Client: The site on this bacterial Archease domain-containing protein mixes hydrophobic side chains, charges of both signs and exposed backbone, much of it in loops. How can an antibody Fv cover the greasy parts while satisfying the polar groups beside them?

The target is: MGSFDILEHTADIGIRAEAATLEALFEQATRGLASIIGIWRPAAGEVVRIDVTADDLGGLLVDWLSETLYLHDTRLATFAGVAVDAVRDGRAVGELRMVPLECSETEGIQVKAITYHNLSVERVDDRWVATVYFDV

The starting Fv is: VH: EVQLVQSGAEVKKPGSSVKVSCKASGGTFSDYIISWVRQAPGQGLEWMGGIVIIFDFTNYAQKFQGRVTITADESTSTAYMELSSLRSEDTAVYYCARHAGNSILGRLGSWGQGTLVTVSS VL: NFMLTQPHSVSESPGKTVTISCTRSSGKFNKKLVYWYQQRPGSAPTTVIYRADKRPSGVPDRFSGSIDSSSNSASLTISGLKTEDEADYYCQSIQLSSAERVFGGGTKLTVL

Here is the predicted structure of the unmutated complex.
């Protein structure tokens, strides 16, 4: 279980996510991104595996969210669910449940890219906290 | 087409609570983000808070923090707003509204018909 | 939190053009977070503009929106005024740090 909040920066928008584990943190960050873009469905859909690697936790989060955004853009779909199986040893693996979107103008905010601006993934006491910004 | 139908008008005494319902039809309720907006007689619109239903995530305007509770019941496709410790200045029409595109930042696209709550002293 | 200031009322003749202003008290408008709502008496509001200059389906193209960065204001412009345009108009934006939606005080448009 975790939470997220919307953050403001000049021309970009971001999220701050918190959770007890890295896996839950990546899940909450994914839910935050989906809520900014719009279209989240609990119904059954196509399950797509994500498997990314990076040199540090911040880069790993960016790569995970970038792959989520890539799948959204290229499959004309959004996700109904996220399960992060493991975040360890420079690798994040899990799955998305993807649901097709109708091709039309969305009412939410289009995200162009996940950025490194003010990117952080840190352990604070007994919780993980991430801040990540999106280019809109 | 999403339609939102709200509960009927209520008359309340100061210090009590009111719970207004907002029943949705015409789509997948669990995908919705619902805001509550009120309008005192002859006054403007005032956002109270909202809920991201699928995540049970609520956000409240600072002015109402501690007095407002927003909930949703997926089994009945109904959102609720409860305002406690009522005062005469809480007399208003209370609206629910669905965010377009099911986005936290979406426009308030579909609106309920409004529920008049009168707090008489 | 910022405030949004609108004129209390504006009026203009049928067929003419009116502009309703909305000035943000602090911080600059984010174009993606500017909305305009129309409210006729006894009715719930409806959206006429979102993202500062976009129209929802069904809203006539005589409704337009813009932002003037120098005055930190947003504007709703209605050309070819019709008597059916007589309503209250509210601008709205979002304080992103709290995700709080902030409405302007509203402008009563009278079509004479």
């Amino acid at each position: 279980m975790g939470s997220f909040d919307i953050l403001e920066h000049t021309a970009d928008i971001g999220i701050r996510a918190e959770a007890a584990t890295l896996e839950a943190l990546f899940e909450q960050a994914t839910r935050g991104l989906a809520s900014i873009i719009g279209i989240w469905r609990p119904a059954a859909g196509e399950v797509v595996r994500i498997d990314v690697t990076a040199d540090d936790l911040g880069g790993l989060l960016v790569d995970w969210l970038s792959e989520t955004l890539y799948l959204h853009d290229t499959r004309l779909a959004t996700f109904a669910g996220v399960a992060v199986d493991a975040v360890r040893d420079g690798r994040a693996v899990g799955e998305l449940r993807m649901v097709p979107l109708e091709c039309s103008e969305t009412e939410g905010i289009q995200v162009k890219a996940i950025t490194y601006h003010n990117l952080s993934v840190e352990r604070v006491d007994d919780r993980w906290v991430a801040t990540v910004y999106f280019d809109v | 087409e999403v339609q939102l139908v709200q509960s009927g008008a209520e008359v309340k005494k100061p210090g009590s609570s009111v719970k207004v319902s907002c029943k949705a039809s015409g789509g997948t309720f669990s995908d919705y983000i619902i805001s509550w907006v009120r309008q005192a007689p002859g006054q403007g619109l005032e956002w109270m808070g909202g809920i991201v239903i699928i995540f049970d995530f609520t956000n409240y305007a600072q002015k109402f923090q501690g007095r407002v509770t927003i909930t949703a019941d997926e089994s009945t496709s109904t959102a609720y707003m409860e305002l406690s410790s009522l005062r005469s200045e809480d007399t208003a029409v209370y609206y629910c509204a669905r965010h377009a595109g099911n986005s936290i930042l979406g426009r308030l696209g579909s609106w309920g018909q409004g529920t008049l709550v009168t707090v008489s002293s | 939190n910022f405030m949004l200031t609108q004129p209390h009322s504006v009026s203009e003749s049928p067929g003419k053009t009116v502009t309703i202003s909305c000035t943000r008290s602090s911080g600059k408008f984010n174009k993606k977070l500017v909305y305009w709502y129309q409210q006729r008496p006894g009715s719930a509001p409806t959206t006429v503009i979102y993202r500062a200059d976009k129209r929802p389906s069904g809203v006539p193209d005589r409704f337009s929106g813009s932002i003037d960065s120098s005055s930190n204001s947003a504007s709703l412009t209605i050309s070819g005024l019709k008597t059916e345009d007589e309503a209250d108009y509210y601008c709205q934006s979002i304080q992103l740090s709290s995700a709080e939606r902030v409405f302007g005080g509203g402008t009563k448009l009278t079509v004479l």

Consultant: We can compare variants to see. All structures here are computed, as are the effects on binding drawn from them, so nothing is measured. HC and LC mark the binder's heavy and light chains, numbered sequentially rather than by an antibody scheme.

At the start, CDR-H3 meets target S35, I36, I13, E107 and I109. CDR-H2 lies against target R31, W40 and P42, while the light chain reaches target I13 and the stretch from E107 to I109.

Client: Take HC G101->V with LC Y50->N. The glycine, in CDR-H3, grazes target G38, I39 and E107, and the framework tyrosine rests on E107. What happens?

Consultant: Predicted binding stays about level. The valine meets target T106 and HC L105 reaches target I36, but the asparagine has no lasting partner. The salt bridge from HC R107 to target E107 goes, as does the hydrogen bond from LC R51 to the backbone of target G108. Gains and losses may cancel.

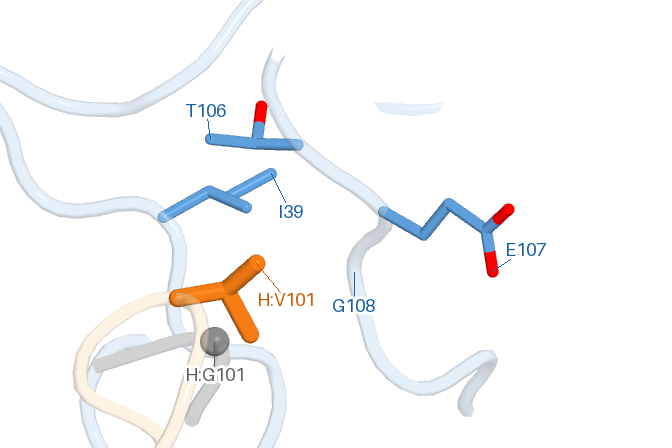
HC G101->V near target I39, T106, E107 and G108, with the old side chain gray, the new one orange and target residues blue. In every panel, a dashed line is a polar contact in that particular model; the text follows the consensus of the predictions, so the two can differ.

Client: What about HC A100->N with HC G101->F, at that same glycine? The alanine, also in CDR-H3, sits against target E107.

Consultant: Little difference is expected. The asparagine hydrogen-bonds to E107, and the phenylalanine covers target T106 through G108. HC D31 and LC K32 also gain hydrogen bonds to target backbone. The contacts don't explain why these additions bring no advantage.

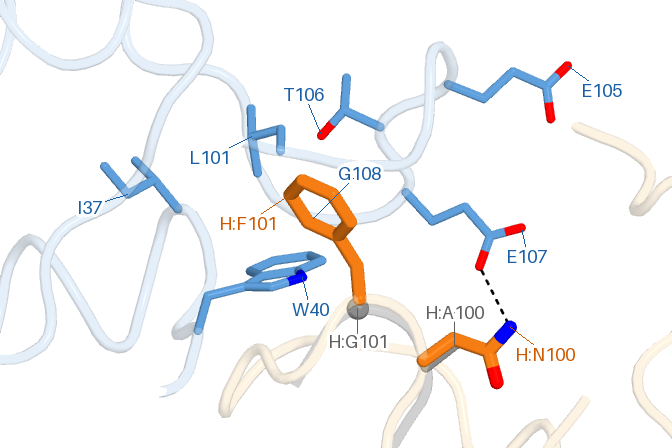
HC A100->N and HC G101->F with target T106, E107 and G108.

Client: HC S103, in CDR-H3, hydrogen-bonds to the backbone of target I36. How does HC S103->V fare with LC Y50->R, replacing the ring on target E107?

Consultant: This pair is expected to hurt. The arginine forms a salt bridge with E107 and the valine touches target G38, E107 and G108, but the bond to I36 is gone. Valine has no hydroxyl and may leave that backbone unsatisfied, though either edit could be responsible.

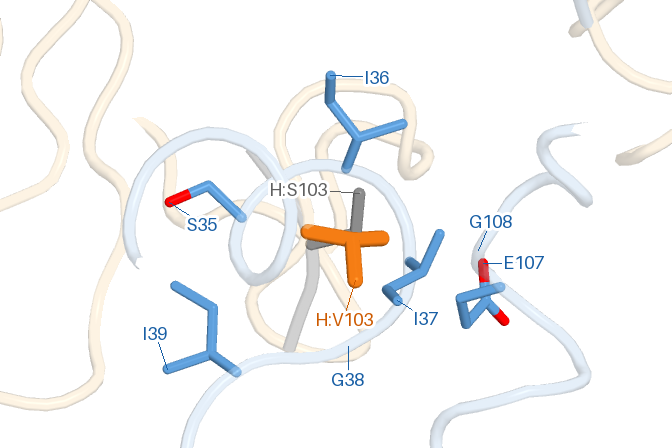
HC S103->V among target I36, G38, E107 and G108.

Client: And HC F57->Y with LC K32->V? The CDR-H2 phenylalanine has no regular target contact, while the CDR-L1 lysine leans on target I109.

Consultant: The prediction hardly moves. The tyrosine also stays clear of the target, and the valine only brushes target V136. The lysine's contact with I109 therefore seems dispensable.

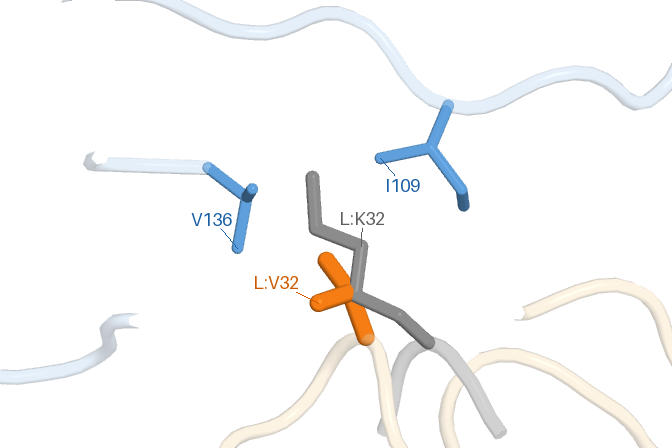
LC K32->V beside target I109 and V136.

Client: Consider HC S103->M with HC G106->Y. That replaces the serine bonded to target I36 and a CDR-H3 glycine that skims target E107.

Consultant: Together they are expected to hurt. The variant has no reliably predicted position on the target, so its contacts can't be described. The larger side chains might crowd the loop, and methionine can't reproduce the hydroxyl's bond.

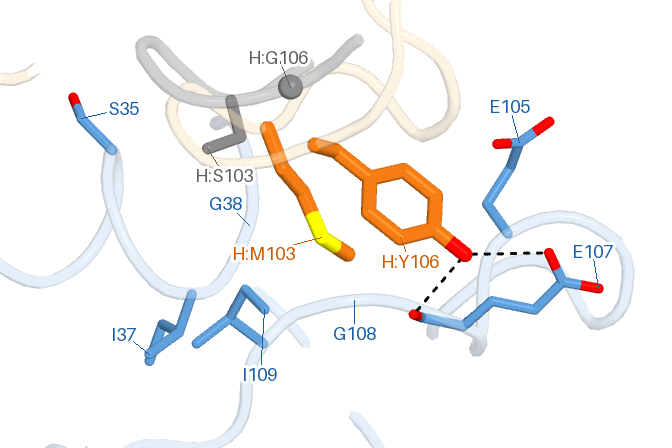
HC S103->M and HC G106->Y near target S35, G38, E107 and I109.

Client: Suppose that serine takes a charge, HC S103->R, alongside LC K54->R. The lysine is in CDR-L2, with no consistent target partner.

Consultant: That is expected to hurt badly, and no trustworthy complex emerges. I suspect the serine edit, since it puts a long cation in place of a short backbone-binding group, whereas the other is conservative. This variant doesn't separate them, however.

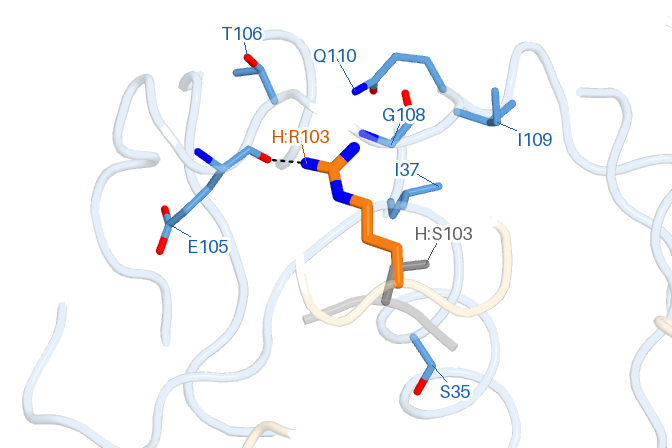
HC S103->R with target S35, I37, G108 and I109.

Client: What of HC G101->K with LC K54->Y, changing the glycine at the edge of target G38, I39 and E107, and the same unengaged lysine?

Consultant: They are predicted to be neutral, so the start remains the running best. The new lysine lies against E107 without a salt bridge, and the tyrosine finds no partner. Placing opposite charges close together doesn't guarantee that they pair.

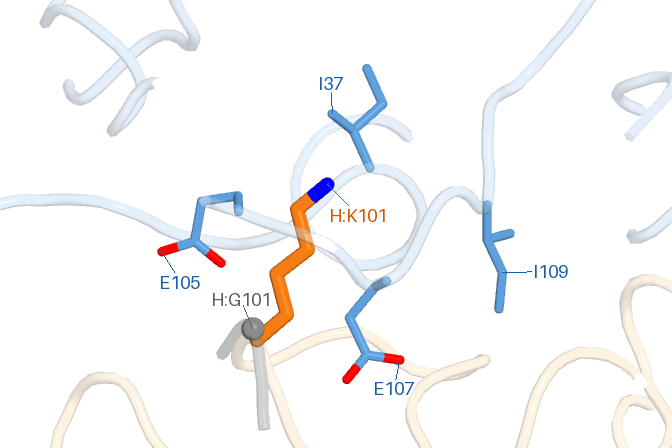
HC G101->K near target E105, E107 and I109.

Client: HC F55, in CDR-H2, lies against target R31 and W40. What does HC F55->R do alone?

Consultant: It is expected to hurt severely, leaving the binder's placement uncertain. An aromatic ring suits the flat faces of tryptophan and arginine. The replacement probably gives up that fit while bringing a positive charge toward target R31.

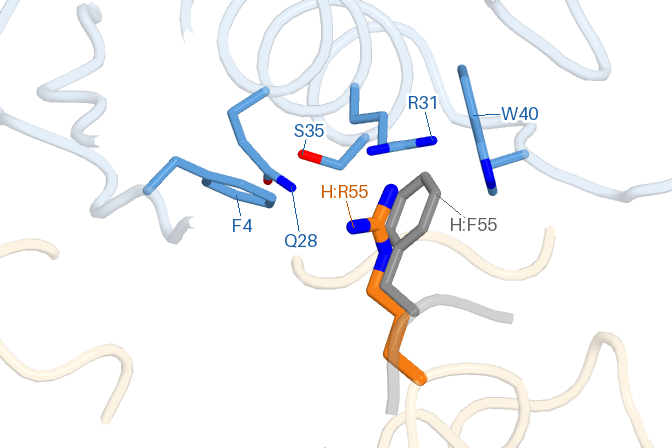
HC F55->R beside target R31, S35 and W40.

Client: How about HC N102->Q with LC K54->N? The CDR-H3 asparagine lightly touches target S35, G38 and I39, and the lysine has no steady partner.

Consultant: This variant is expected to help, and both edits pass into the running best. The glutamine brushes target S35, G38, W40 and R41, while LC N54 stays off the target. The longer amide may fit better toward W40 and R41, but such faint contacts neither explain the gain nor show which edit supplies it.

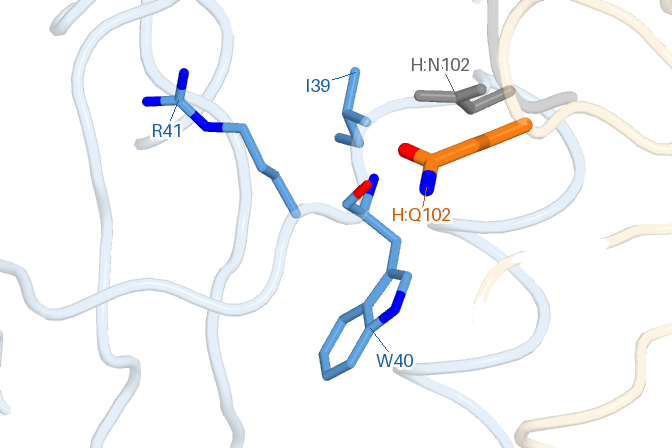
HC N102->Q with target I39, W40 and R41.

Client: On that background, what about HC A100->S with LC A99->S? The first alanine rests on target E107, and the second, in CDR-L3, just reaches target I13.

Consultant: No real shift is predicted. LC S99 settles against I13 and hydrogen-bonds to the backbone of target G14, while HC S100 retains only a faint touch on E107. The new bond may merely repay the cost of taking a hydroxyl out of water.

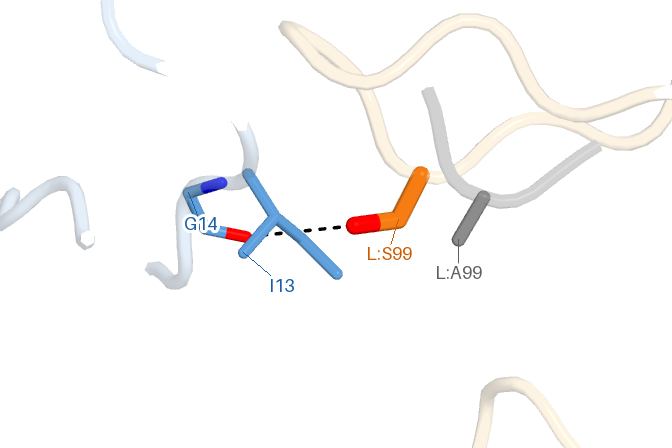
LC A99->S beside target I13 and G14.

Client: HC R107, in CDR-H3, holds target E107 through packing, a salt bridge and a backbone hydrogen bond. What follows from HC R107->Y?

Consultant: Modelled binding is much the same. Tyrosine still lies against E107 and hydrogen-bonds to it, although HC S103 loses a bond to the backbone of target S35. A neutral donor with a broad surface can apparently stand in for the charge.

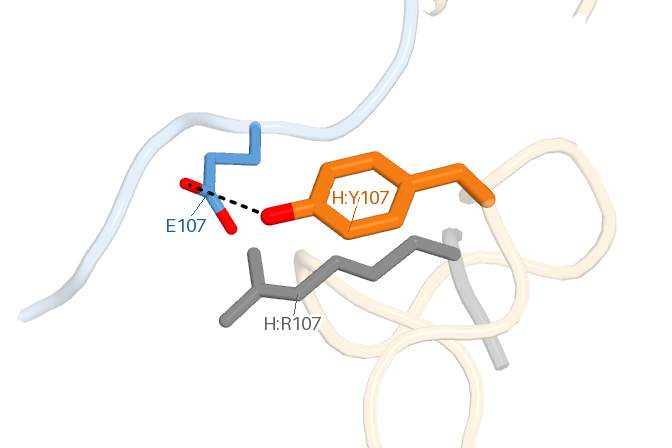
HC R107->Y with target E107.

Client: And LC Y50->L by itself, at the framework ring that contacts target E107?

Consultant: It is expected neither to help nor to hurt. Leucine keeps the contact, suggesting that neither the ring nor its hydroxyl is required.

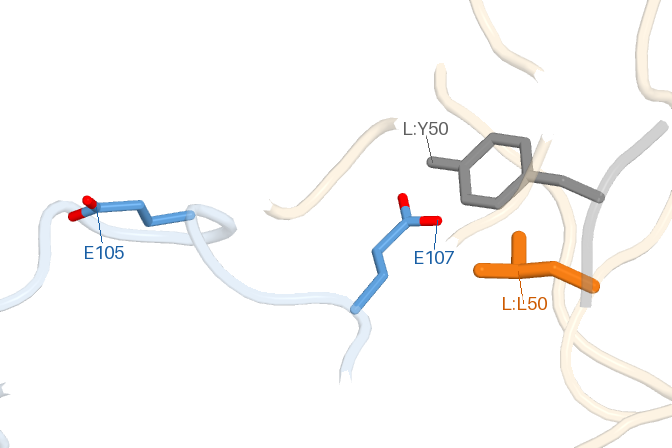
LC Y50->L near target E105 and E107.

Client: LC L33, in CDR-L1, makes only glancing contact with target I109. What about LC L33->F?

Consultant: The edit is expected to help, and it joins the running best. Phenylalanine rests on target V136, the last residue of the chain shown. HC V52 also meets target S35, while HC S103 loses its bond to that residue's backbone. The larger ring probably reaches nonpolar surface that leucine leaves uncovered.

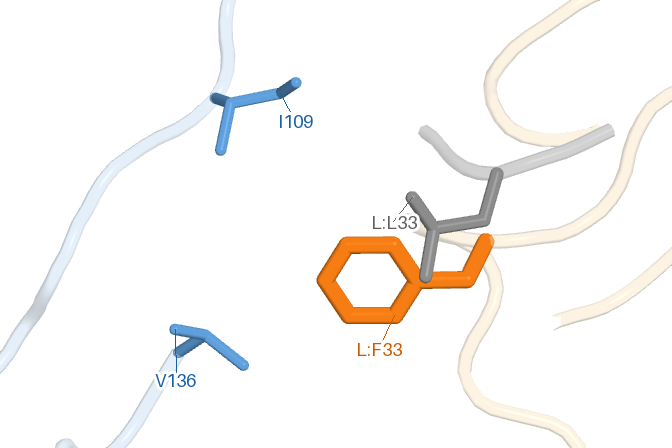
LC L33->F beside target I109 and V136.

Client: What if HC A100->S, at the alanine against target E107, comes with HC G109->A? That CDR-H3 glycine has no persistent target contact.

Consultant: The pair is predicted to match the running best, so neither edit is kept. Serine touches and hydrogen-bonds to E107, and the new alanine stays clear. LC K32 gains a bond to the backbone of target V136, but HC R107 stops packing against E107. This looks like an even trade.

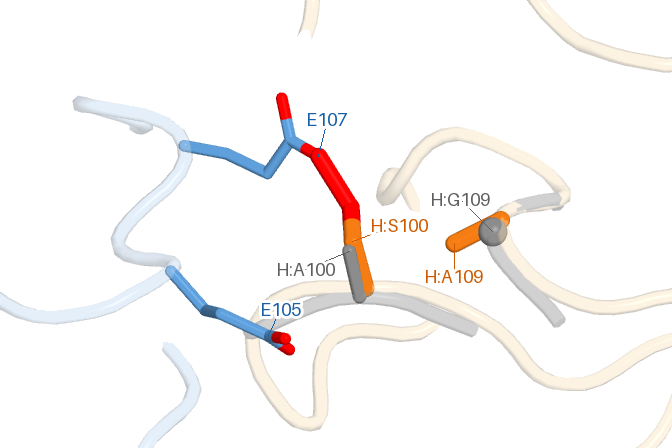
HC A100->S and HC G109->A with target E105 and E107.

Client: Take HC S103->L with LC K32->D. The serine still bonds to the backbone of target I36, and the lysine now sits near a like charge, target K112.

Consultant: These are expected to hurt a great deal, with no dependable arrangement of the complex. Reversing the charge might ease repulsion, but any such benefit is hidden. Losing the small hydroxyl side chain is again a plausible cause, although the aspartate could contribute.

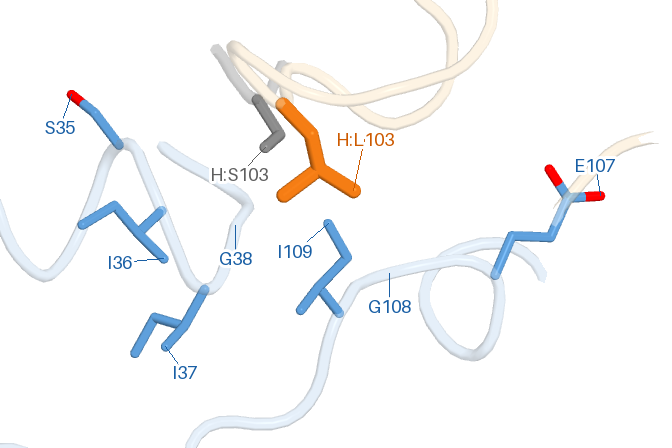
HC S103->L among target S35, I36, G38 and E107.

Client: How do HC I33->H and LC K28->S fare? The CDR-H1 isoleucine grazes target S35, and the CDR-L1 lysine holds no target residue.

Consultant: They are expected to help, and the running best takes both. Histidine settles against S35 as HC V52 loses that contact, while the serine remains unengaged. A polar ring may suit the target's serine better than a branched hydrocarbon does, but removing the lysine could also matter.

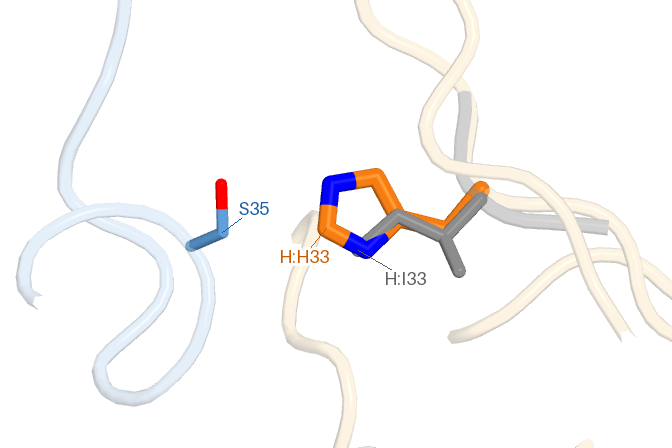
HC I33->H beside target S35.

Client: What about HC F55->Q with LC K31->Y? The phenylalanine covers target R31 and W40. The CDR-L1 lysine touches target A11, forms a salt bridge with D135 and hydrogen-bonds to the backbone of V136, though target K112 is close.

Consultant: The combination is expected to hurt sharply. Glutamine keeps contact with target R31 but loses W40, and tyrosine retains none of the lysine's interactions. Either loss could account for the decline.

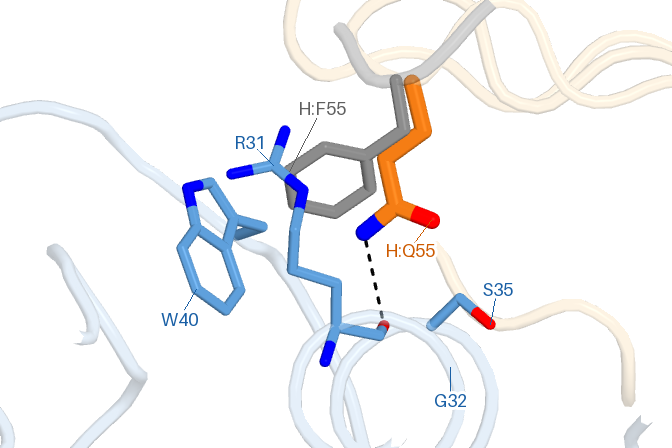
HC F55->Q near target R31, S35 and W40.

Client: Which design comes out best overall?

Consultant: The one carrying HC I33->H, HC N102->Q, LC K28->S, LC L33->F and LC K54->N. It is predicted to bind far better than the start, with moderate confidence in the modelled interface.

Its sequence is: VH: EVQLVQSGAEVKKPGSSVKVSCKASGGTFSDYHISWVRQAPGQGLEWMGGIVIIFDFTNYAQKFQGRVTITADESTSTAYMELSSLRSEDTAVYYCARHAGQSILGRLGSWGQGTLVTVSS VL: NFMLTQPHSVSESPGKTVTISCTRSSGSFNKKFVYWYQQRPGSAPTTVIYRADNRPSGVPDRFSGSIDSSSNSASLTISGLKTEDEADYYCQSIQLSSAERVFGGGTKLTVL

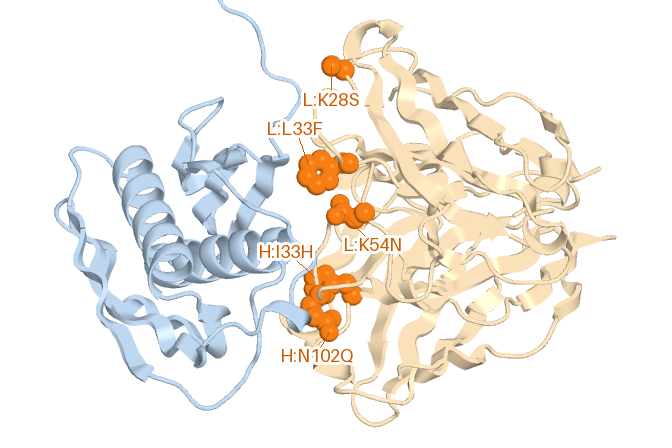
The whole final complex, with the target pale blue, the binder pale orange and side chains that differ from the start as orange spheres.

Client: So what does this target want from a binder?

Consultant: The predictions favor a CDR-H3 that pairs with exposed backbone and covers the nearby hydrophobic surface. HC S103 bonds to the backbone of target I36, HC I104 pairs backbone to backbone with target S35, and HC L105 covers target I13, I36 and I109. Keep the small serine: every variant with something larger there fares worse, though each carries another edit.

They also favor aromatic rings at HC 55, against target R31 and W40, and at LC 33, against target V136. Single edits support both, and arginine at HC 55 is one to avoid. On the weaker evidence of paired edits, they favor lysine at LC 31 by target D135, histidine at HC 33 on target S35, and glutamine at HC 102, which rests on target R41 in the final design.

Around target E107 the predictions are more permissive, accepting arginine or tyrosine at HC 107 and tyrosine or leucine at LC 50. Extra contacts there from HC 100 or HC 101 bring no expected gain, so avoid pursuing them at the expense of the backbone hydrogen bonds or the aromatic packing.